# Fitting a Minibinder to the Loops of a Pentapeptide Repeat Protein

A lone tyrosine supplies the only aromatic ring in a patch of loops otherwise made of arginines, a glutamate, glycines and small polar or aliphatic side chains. This is our site, on a pentapeptide repeat-containing protein from a Candidatus Parvarchaeota archaeon. Facing it is a 71-residue minibinder.

Target sequence: MGIRIFDAKDYHKRLKDKYFWVSLIGINLNEANLEEANLEKGNLRRANLERANLTNANLKEVILEVANLKGVDARKANFYYARLGGSNLEGSNLEKANLRNASLIYSNLKLANLSGSDLRGANLGGACLQGANLEGVIISDNNENDYSLK

Starting binder: MREFVYNLIKRIEEGFRDSPDYEAVSEAVKKFEEGDLEKALEILEEASKSMSPYDRHTISVLKSAIEWYAQ

Here is the predicted structure of the unmutated complex.
Amino acid sequence: MGIRIFDAKDYHKRLKDKYFWVSLIGINLNEANLEEANLEKGNLRRANLERANLTNANLKEVILEVANLKGVDARKANFYYARLGGSNLEGSNLEKANLRNASLIYSNLKLANLSGSDLRGANLGGACLQGANLEGVIISDNNENDYSLK
Amino acid sequence: MREFVYNLIKRIEEGFRDSPDYEAVSEAVKKFEEGDLEKALEILEEASKSMSPYDRHTISVLKSAIEWYAQ
Repeated sequence: MGIRIFDAKDYHKRLKDKYFWVSLIGINLNEANLEEANLEKGNLRRANLERANLTNANLKEVILEVANLKGVDARKANFYYARLGGSNLEGSNLEKANLRNASLIYSNLKLANLSGSDLRGANLGGACLQGANLEGVIISDNNENDYSLK
Repeated sequence: MREFVYNLIKRIEEGFRDSPDYEAVSEAVKKFEEGDLEKALEILEEASKSMSPYDRHTISVLKSAIEWYAQ
């Protein structure tokens, strides 16, 4: 199966076309180039995005529950209010990503690069963060971002 | 991925161990392990109706994990 059978940059055009009702649930976008794609509110539950390029993508309110995002390049992607519960983000690059109010419950973030990302309001209950780079993450308003300083 | 999703299902079940909803969640996982995915999902959908918004969100993840095995 080719990873370019469905070009996700065309997704927003298809959403404007009233004949387009293609579900993205379970879609295989392994290694896809989705740089700057607009996937806002998309339903990509259980999708395979392993090693995809999501740099600067708009993923506000996207559903990526139980998605495979292993090794994805998501630098500066906007995951505002995204649902990432149970997703596999092992080894992903989320540097400077906006994860405000995202749900990451039970997600795998082992070895993920979260440096400089904004996690205010994010729910990380049950998430695995072993080996993740958390340098410079924003987890509270500025006056409370020194939790790691004892 | 197959082992990861199975472990996810079991971790979510364990997270309900002290909840009044545990019996329903555990029964759904039992049905899933018996191969009855439809019944597992039915039990979770019905049980979720009386759950808190947070627990309903967790059940959405559990249902998605079970559905992963159907694709």

Every structure here is modeled, and every binding verdict is a prediction, not a measurement.

The binder's helix 1 lies against target Gly86, Asn88 and that tyrosine, Tyr106, while helix 4 runs from target Ile105 past Glu65 to Arg45 and Arg46. Each variant is made from, and compared with, the best design so far, which we call the reference. All mutations are in the binder.

## Helix 1 beside the tyrosine

Q: Does Arg11Glu make this binder stickier to the target?

A: No, it is predicted to be far less sticky. Binder Arg11 rests against target Tyr106 and hydrogen-bonds to the backbone of Gly126, whereas the variant finds no reliable placement. Glutamate is shorter, oppositely charged and unable to donate that bond, any of which could matter.

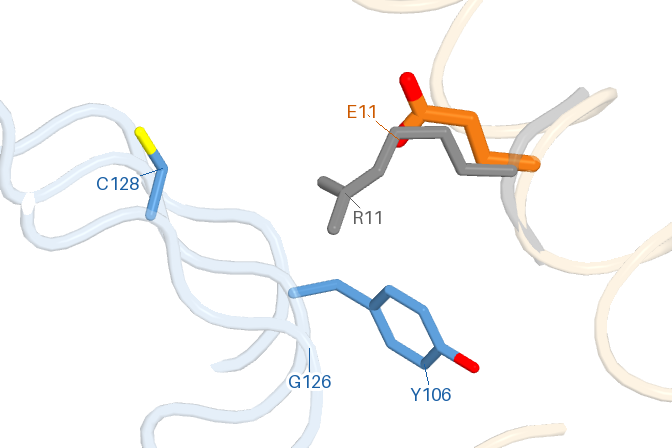
Arg11Glu near target Tyr106 and Gly126, with the old side chain gray, the new one orange and target residues blue. In every panel, a dashed line is a polar contact in that particular model; a bond that most other predictions lack is treated as absent in the text.

## The face of helix 4

Q: Is the variant with Val61His and Trp68Gln worse at binding than the reference?

A: Yes, far worse, by prediction. Binder Val61 nestles against target Glu65, Gly85 and Ile105, and binder Trp68 lies against target Arg46. With both replaced, the bound arrangement is uncertain. Histidine may crowd the valine's space, and glutamine offers arginine no aromatic face, but we cannot separate the effects.

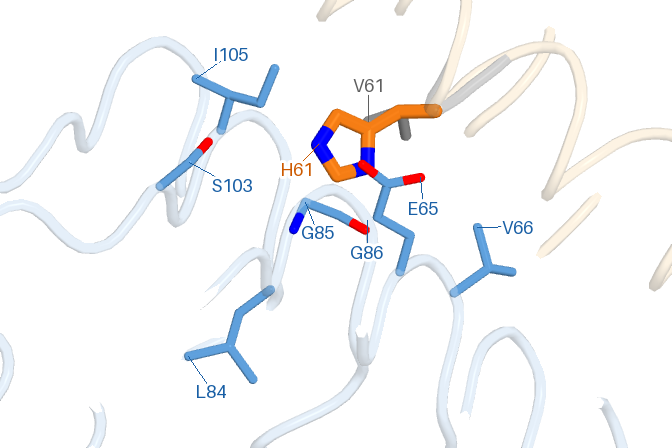
Val61His, overlaid on the reference pose, near target Glu65, Gly85 and Ile105.

Q: Are His57Tyr and Val61Phe likely to make the binder stickier?

A: No, likely far less sticky. Binder His57 touches target Arg83 and Ile105 and hydrogen-bonds to Ser103. Enlarging both it and Val61, a helical turn away, yields no trustworthy complex, perhaps because the rings hold the helix off the surface.

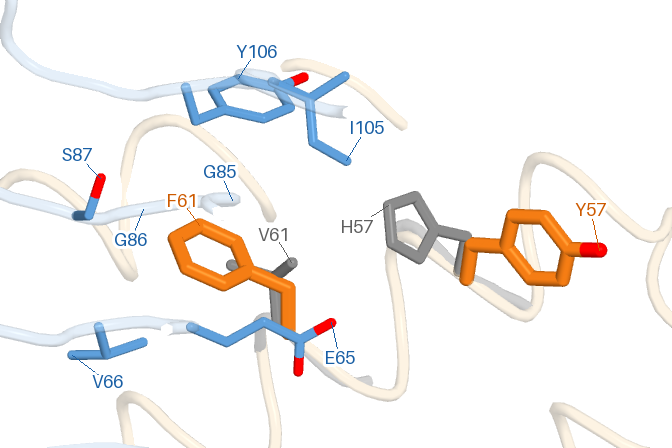
His57Tyr and Val61Phe, overlaid on the reference pose, near target Glu65, Ile105 and Tyr106.

Q: Is this binder improved by His57Leu?

A: It appears so; predicted binding improves. Leucine keeps the contact with target Arg83 but gives up Ser103 and Ile105. Elsewhere, binder Val5 and Trp68 now reach target Val66, while binder Met1 shifts from Val66 to target Asn88. Since position 57 itself loses contacts, the gain may come from the binder settling differently. We carry Leu57 forward.

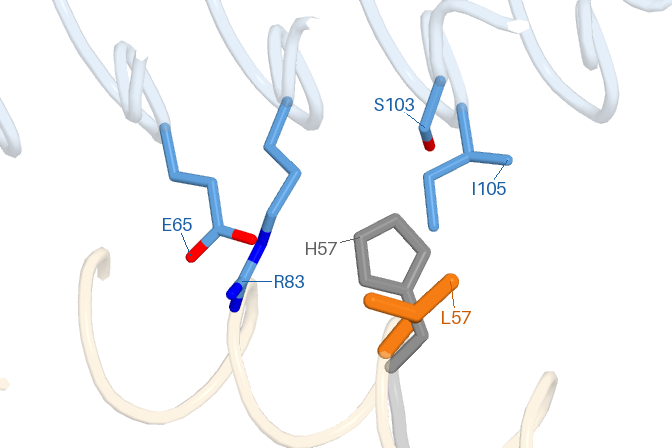
His57Leu beside target Arg83, Ser103 and Ile105.

Q: Would the variant with Val61Thr and Ser64Trp bind better or worse than the reference?

A: Far worse, the prediction says. Binder Ser64 fits against target Arg45 and Val66, hydrogen-bonding to the arginine, and the variant cannot be placed with confidence. Tryptophan may be too large there, while threonine puts a hydroxyl where Val61 offers a methyl. Either could be responsible.

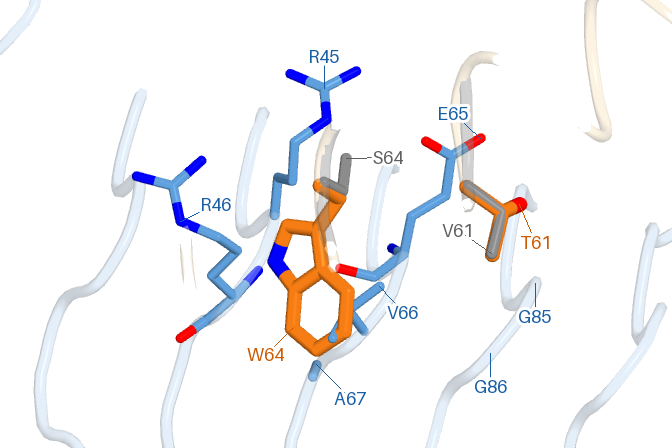
Ser64Trp and Val61Thr, overlaid on the reference pose, near target Arg45, Glu65 and Val66.

Q: Do Leu57Glu and Ser64Ala make this binder stickier?

A: Yes, far stickier in the model. Binder Glu57 leaves target Arg83, hydrogen-bonds to Ser103 and touches Ile105, despite the nearby negative charge of target Glu65. Binder Ala64 loses the serine's hydrogen bond but stays against target Arg45 and Val66. Notice that Arg45 gains a hydrogen bond to the backbone of binder Ser60 and a salt bridge to binder Glu67. Alanine may free the arginine for these partners, though neither mutation is tested alone. Both enter the reference.

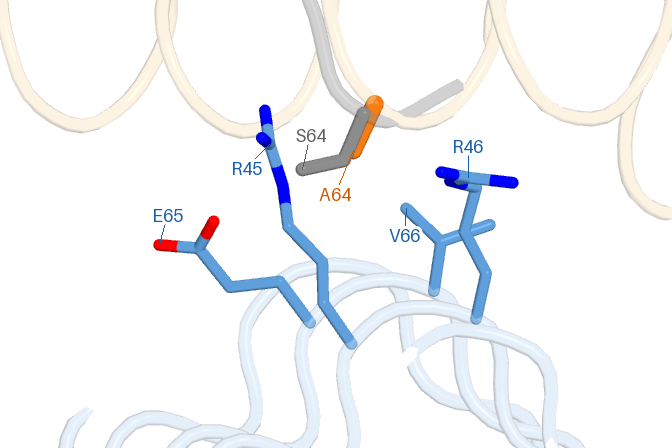
Ser64Ala beside target Arg45, Arg46, Glu65 and Val66.

## Helix 1 and the amino terminus

Q: Is the Leu8Thr variant worse at binding than the reference?

A: No, it is predicted to be about equivalent. Binder Leu8 spans target Val66, Gly86 and Tyr106, whereas threonine only grazes Tyr106. New contacts may compensate: binder Met1 meets target Val66, and binder Arg11 leans on Tyr106 again. With nothing gained overall, Leu8 stays.

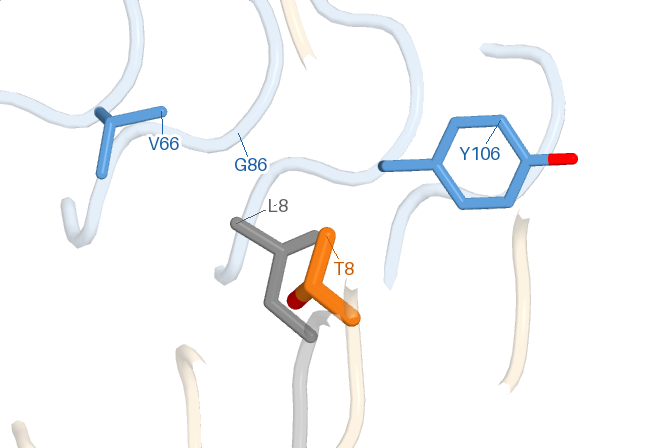
Leu8Thr beside target Val66, Gly86 and Tyr106.

Q: Are Phe4Tyr and Arg11Lys likely to make the binder stickier?

A: Yes, likely stickier. Binder Tyr4 keeps a ring against target Asn88 and Asn108 and adds hydrogen bonds to the backbone of Gly86 and Ser87; loops often leave backbone groups free for a hydroxyl. Binder Lys11 preserves the bond to target Gly126 and lies against Tyr106. The side chain of binder Ser60 also bonds to target Arg45, although binder Trp68 leaves target Val66. We cannot divide the credit, and both mutations go forward.

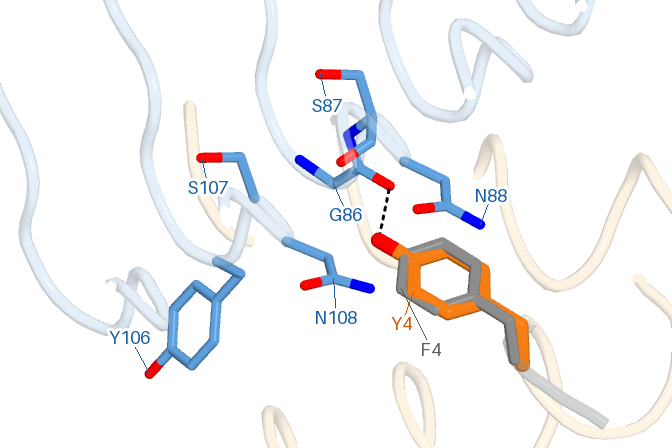
Phe4Tyr beside target Gly86, Ser87, Asn88 and Asn108.

Q: Is this binder improved by Met1Arg?

A: It appears not; predicted binding worsens. Arginine keeps methionine's contact with target Asn68 and adds a hydrogen bond to the backbone of Val66, while binder Ala64 reaches target Arg46. However, the side chain of binder Ser60 loses its bond to target Arg45, a distant cost that may outweigh the gains.

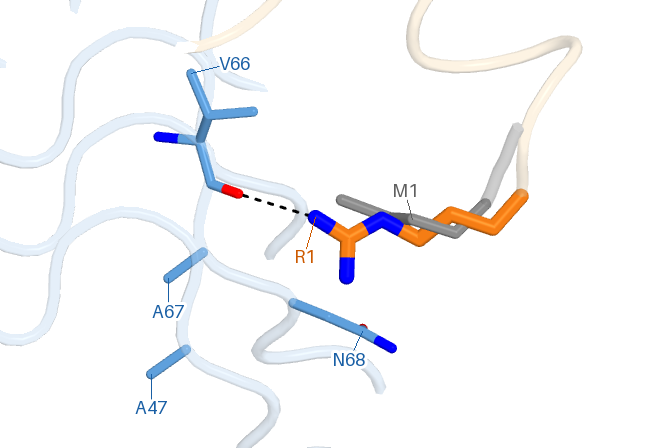
Met1Arg beside target Val66, Ala67 and Asn68.

## Across from the paired arginines

Q: Would the variant with Ala64Asn and Trp68Gln bind better or worse than the reference?

A: It is expected to bind far worse. Binder Ala64 sits against target Arg45 and Val66, and binder Trp68 against target Arg46; the variant has no dependable bound position. Crowding at 64 and losing the ring at 68 are both plausible causes. Trp68Gln again comes with a partner, so its own effect is unknown.

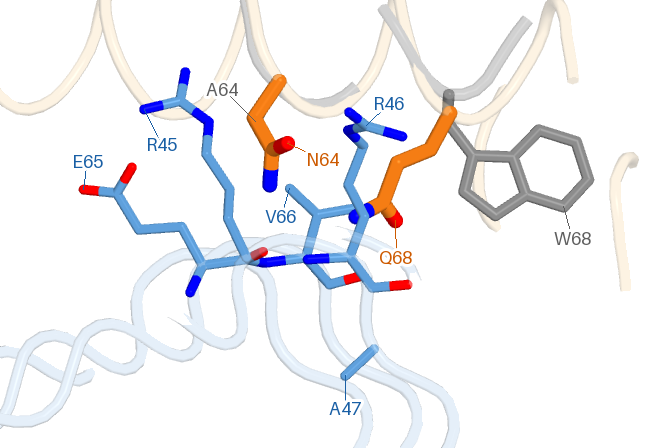
Ala64Asn and Trp68Gln, overlaid on the reference pose, near target Arg45, Arg46 and Val66.

## Around target Tyr106 and the neighboring loops

Q: Does Lys11Thr make this binder stickier?

A: No, less sticky, as computed. Threonine still touches target Tyr106, but the hydrogen bond to the Gly126 backbone disappears. This suggests that reach matters: lysine and arginine both carry a donor at the end of a long chain, while threonine holds its hydroxyl close to the helix.

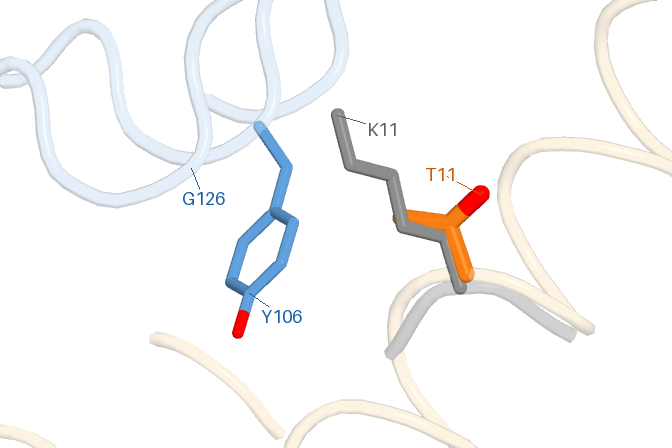
Lys11Thr beside target Tyr106 and Gly126.

Q: Is the Glu57Lys variant worse at binding than the reference?

A: Yes, it is predicted to be far worse. You might expect lysine to relieve the repulsion from target Glu65, yet no convincing complex emerges. Target Arg83 is also nearby and may repel it, and lysine may be unable to reproduce glutamate's fit with Ser103 and Ile105. Consider every neighbor before reversing a charge.

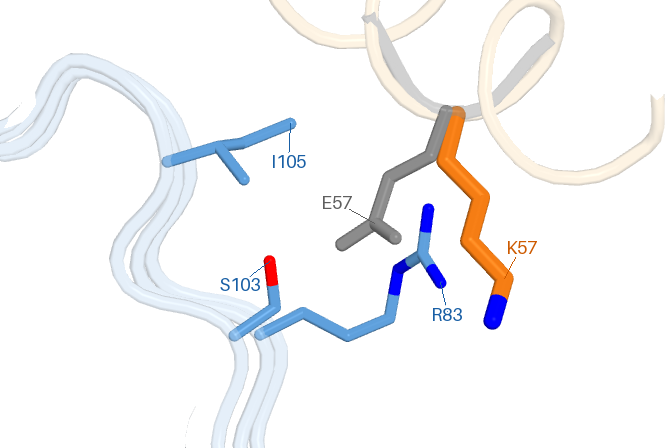
Glu57Lys, overlaid on the reference pose, near target Arg83, Ser103 and Ile105.

Q: Is Ile12Tyr likely to make the binder stickier?

A: No, likely far less sticky. Either side chain touches target Tyr106, but with tyrosine present, binder Leu8 and Thr58 both lose contact with that target ring. The side chain of binder Ser60 also lets go of target Arg45. The larger residue seems to disrupt packing shared between the helices.

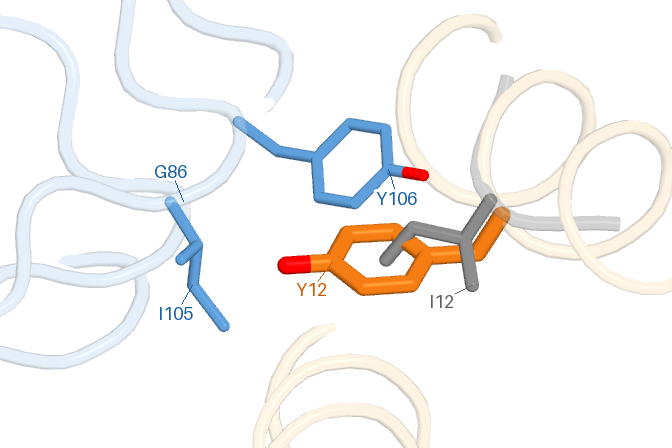
Ile12Tyr beside target Gly86, Ile105 and Tyr106.

Q: Is this binder improved by Tyr4Glu with Gln71Glu?

A: It appears not; modeled binding weakens. Binder Glu4 hydrogen-bonds to target Asn88 and Asn108 in place of the Gly86 and Ser87 backbone. Binder Glu71 forms a salt bridge with target Arg46, which glutamine only brushes. These bonds may not repay the lost ring and the cost of stripping water from charged groups, though the pairing hides which mutation does the harm.

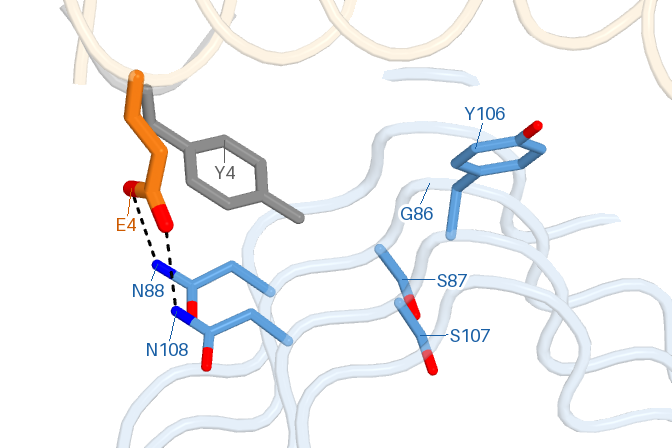
Tyr4Glu beside target Gly86, Ser87, Asn88 and Asn108.

## Along target Glu65 and Arg45

Q: Would the Val61Tyr variant bind better or worse than the reference?

A: Far worse, by prediction. Valine's fit against target Glu65, Gly85 and Ile105 gives way to an uncertain placement of the whole binder. Here position 61 changes alone, which supports the inference that it lacks room for a ring and agrees with the histidine and phenylalanine variants.

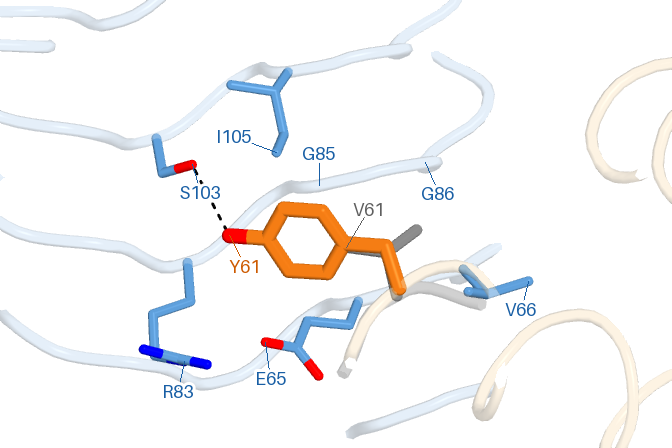
Val61Tyr, overlaid on the reference pose, near target Glu65, Gly85 and Ile105.

Q: Do Thr58Asn and Glu67Ile make this binder stickier?

A: No, far less sticky in the model. Binder Thr58 rests on target Tyr106, whereas asparagine only skims it and Ile105. Binder Ile67 still touches target Arg46 but cannot form glutamate's salt bridge with Arg45, which also loses its hydrogen bonds to binder Ser60. Separate patches suffer at once, so either mutation may contribute.

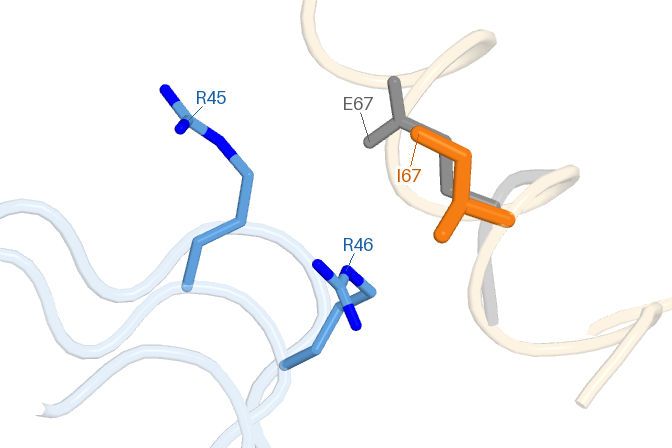
Glu67Ile beside target Arg45 and Arg46.

Q: Is the variant with Val5Ser and Ser60Tyr worse at binding than the reference?

A: Yes, far worse, as computed. Binder position 5 hardly reaches target Val66 in either form. Binder Tyr60 lies against target Arg45, Glu65 and Arg83 and still bonds to Arg45, but serine's bond to Glu65 and its backbone bond to Arg45 are gone. Binder Leu8 also leaves target Tyr106. The contacts point toward position 60 without proving it responsible.

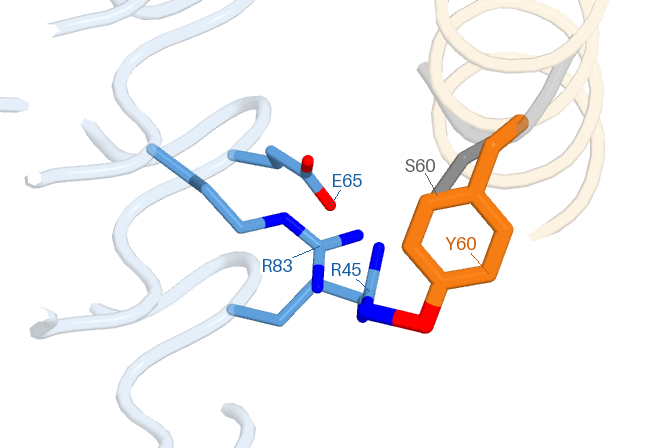
Ser60Tyr beside target Arg45, Glu65 and Arg83.

Q: Are Lys11Glu and Ala64Tyr likely to make the binder stickier?

A: No, likely far less sticky. Binder Glu11 loses the bond to target Gly126 and scarcely meets Tyr106. Binder Tyr64 hydrogen-bonds to target Arg45 and trades Val66 for Glu65, while binder Ser60 loses its bonds to both Arg45 and Glu65. The ring may intrude on that network, but glutamate at 11 fares badly alone in the starting design, so we cannot blame the tyrosine outright.

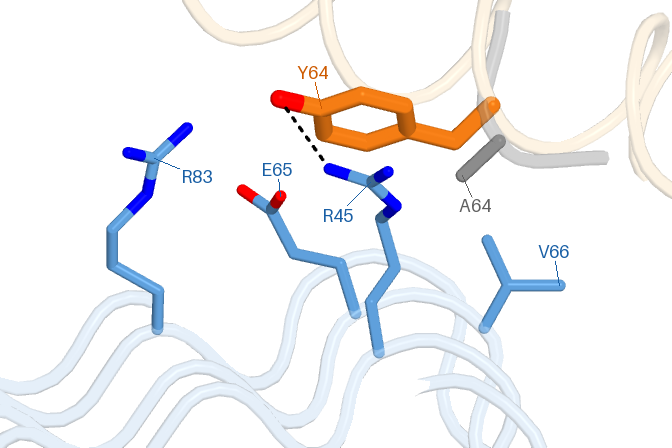
Ala64Tyr beside target Arg45, Glu65, Val66 and Arg83.

## The rim at target Asn68

Q: Is this binder improved by Met1Tyr?

A: It appears not; predicted binding is far worse. Tyrosine stays against target Asn68 and adds hydrogen bonds to the backbone of Val66 and Ala67. Meanwhile, binder Leu8 loses target Tyr106, and the side chain of binder Ser60 loses its bond to target Arg45. As with arginine here, new bonds at the rim may shift the binder at the center's expense.

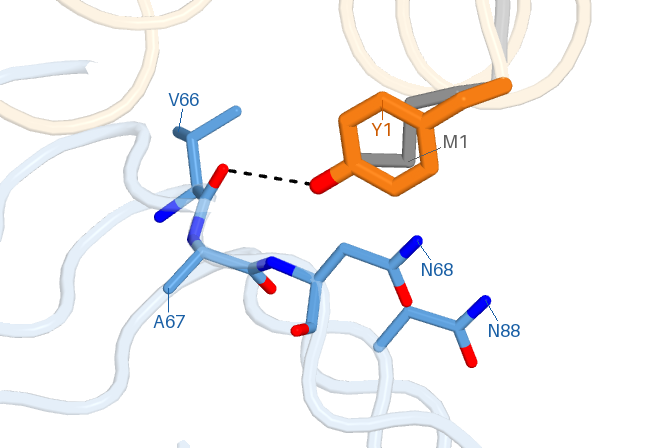
Met1Tyr beside target Val66, Ala67 and Asn68.

## The whole interface

The best design carries Phe4Tyr, Arg11Lys, His57Glu (by way of leucine) and Ser64Ala. Its interface is modeled with confidence, and it is predicted to bind far better than the starting binder.

Final binder: MREYVYNLIKKIEEGFRDSPDYEAVSEAVKKFEEGDLEKALEILEEASKSMSPYDRETISVLKAAIEWYAQ

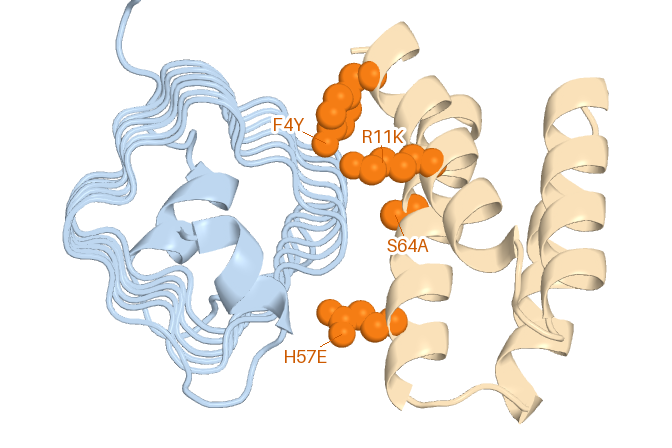
The final complex, with the target pale blue, the binder pale orange and the side chains that differ from the start as orange spheres.

So what does this target want? On binder helix 1, the predictions favor tyrosine at 4, within reach of the target's Gly86 and Ser87 backbone, and a long, positive hydrogen-bond donor at 11 for target Gly126. Around target Tyr106 they favor moderately sized packing residues, binder Leu8, Ile12 and Thr58, although position 8 tolerates threonine.

On helix 4, they favor a compact center of Ser60, Val61 and Ala64, with the serine bonding to target Arg45 and Glu65. Flanking it are binder Glu57 for target Ser103, Glu67 for target Arg45 and Trp68 for target Arg46. The preferences at 4, 58, 60, 64, 67 and 68 rest on paired mutations, so hold them more loosely.

The predictions argue against rings at 12 and 61, probably against bulk at 60 and 64, and against lysine at 57 or a short or acidic residue at 11. They also disfavor arginine or tyrosine at position 1, where extra hydrogen bonds come with losses at the center of the interface.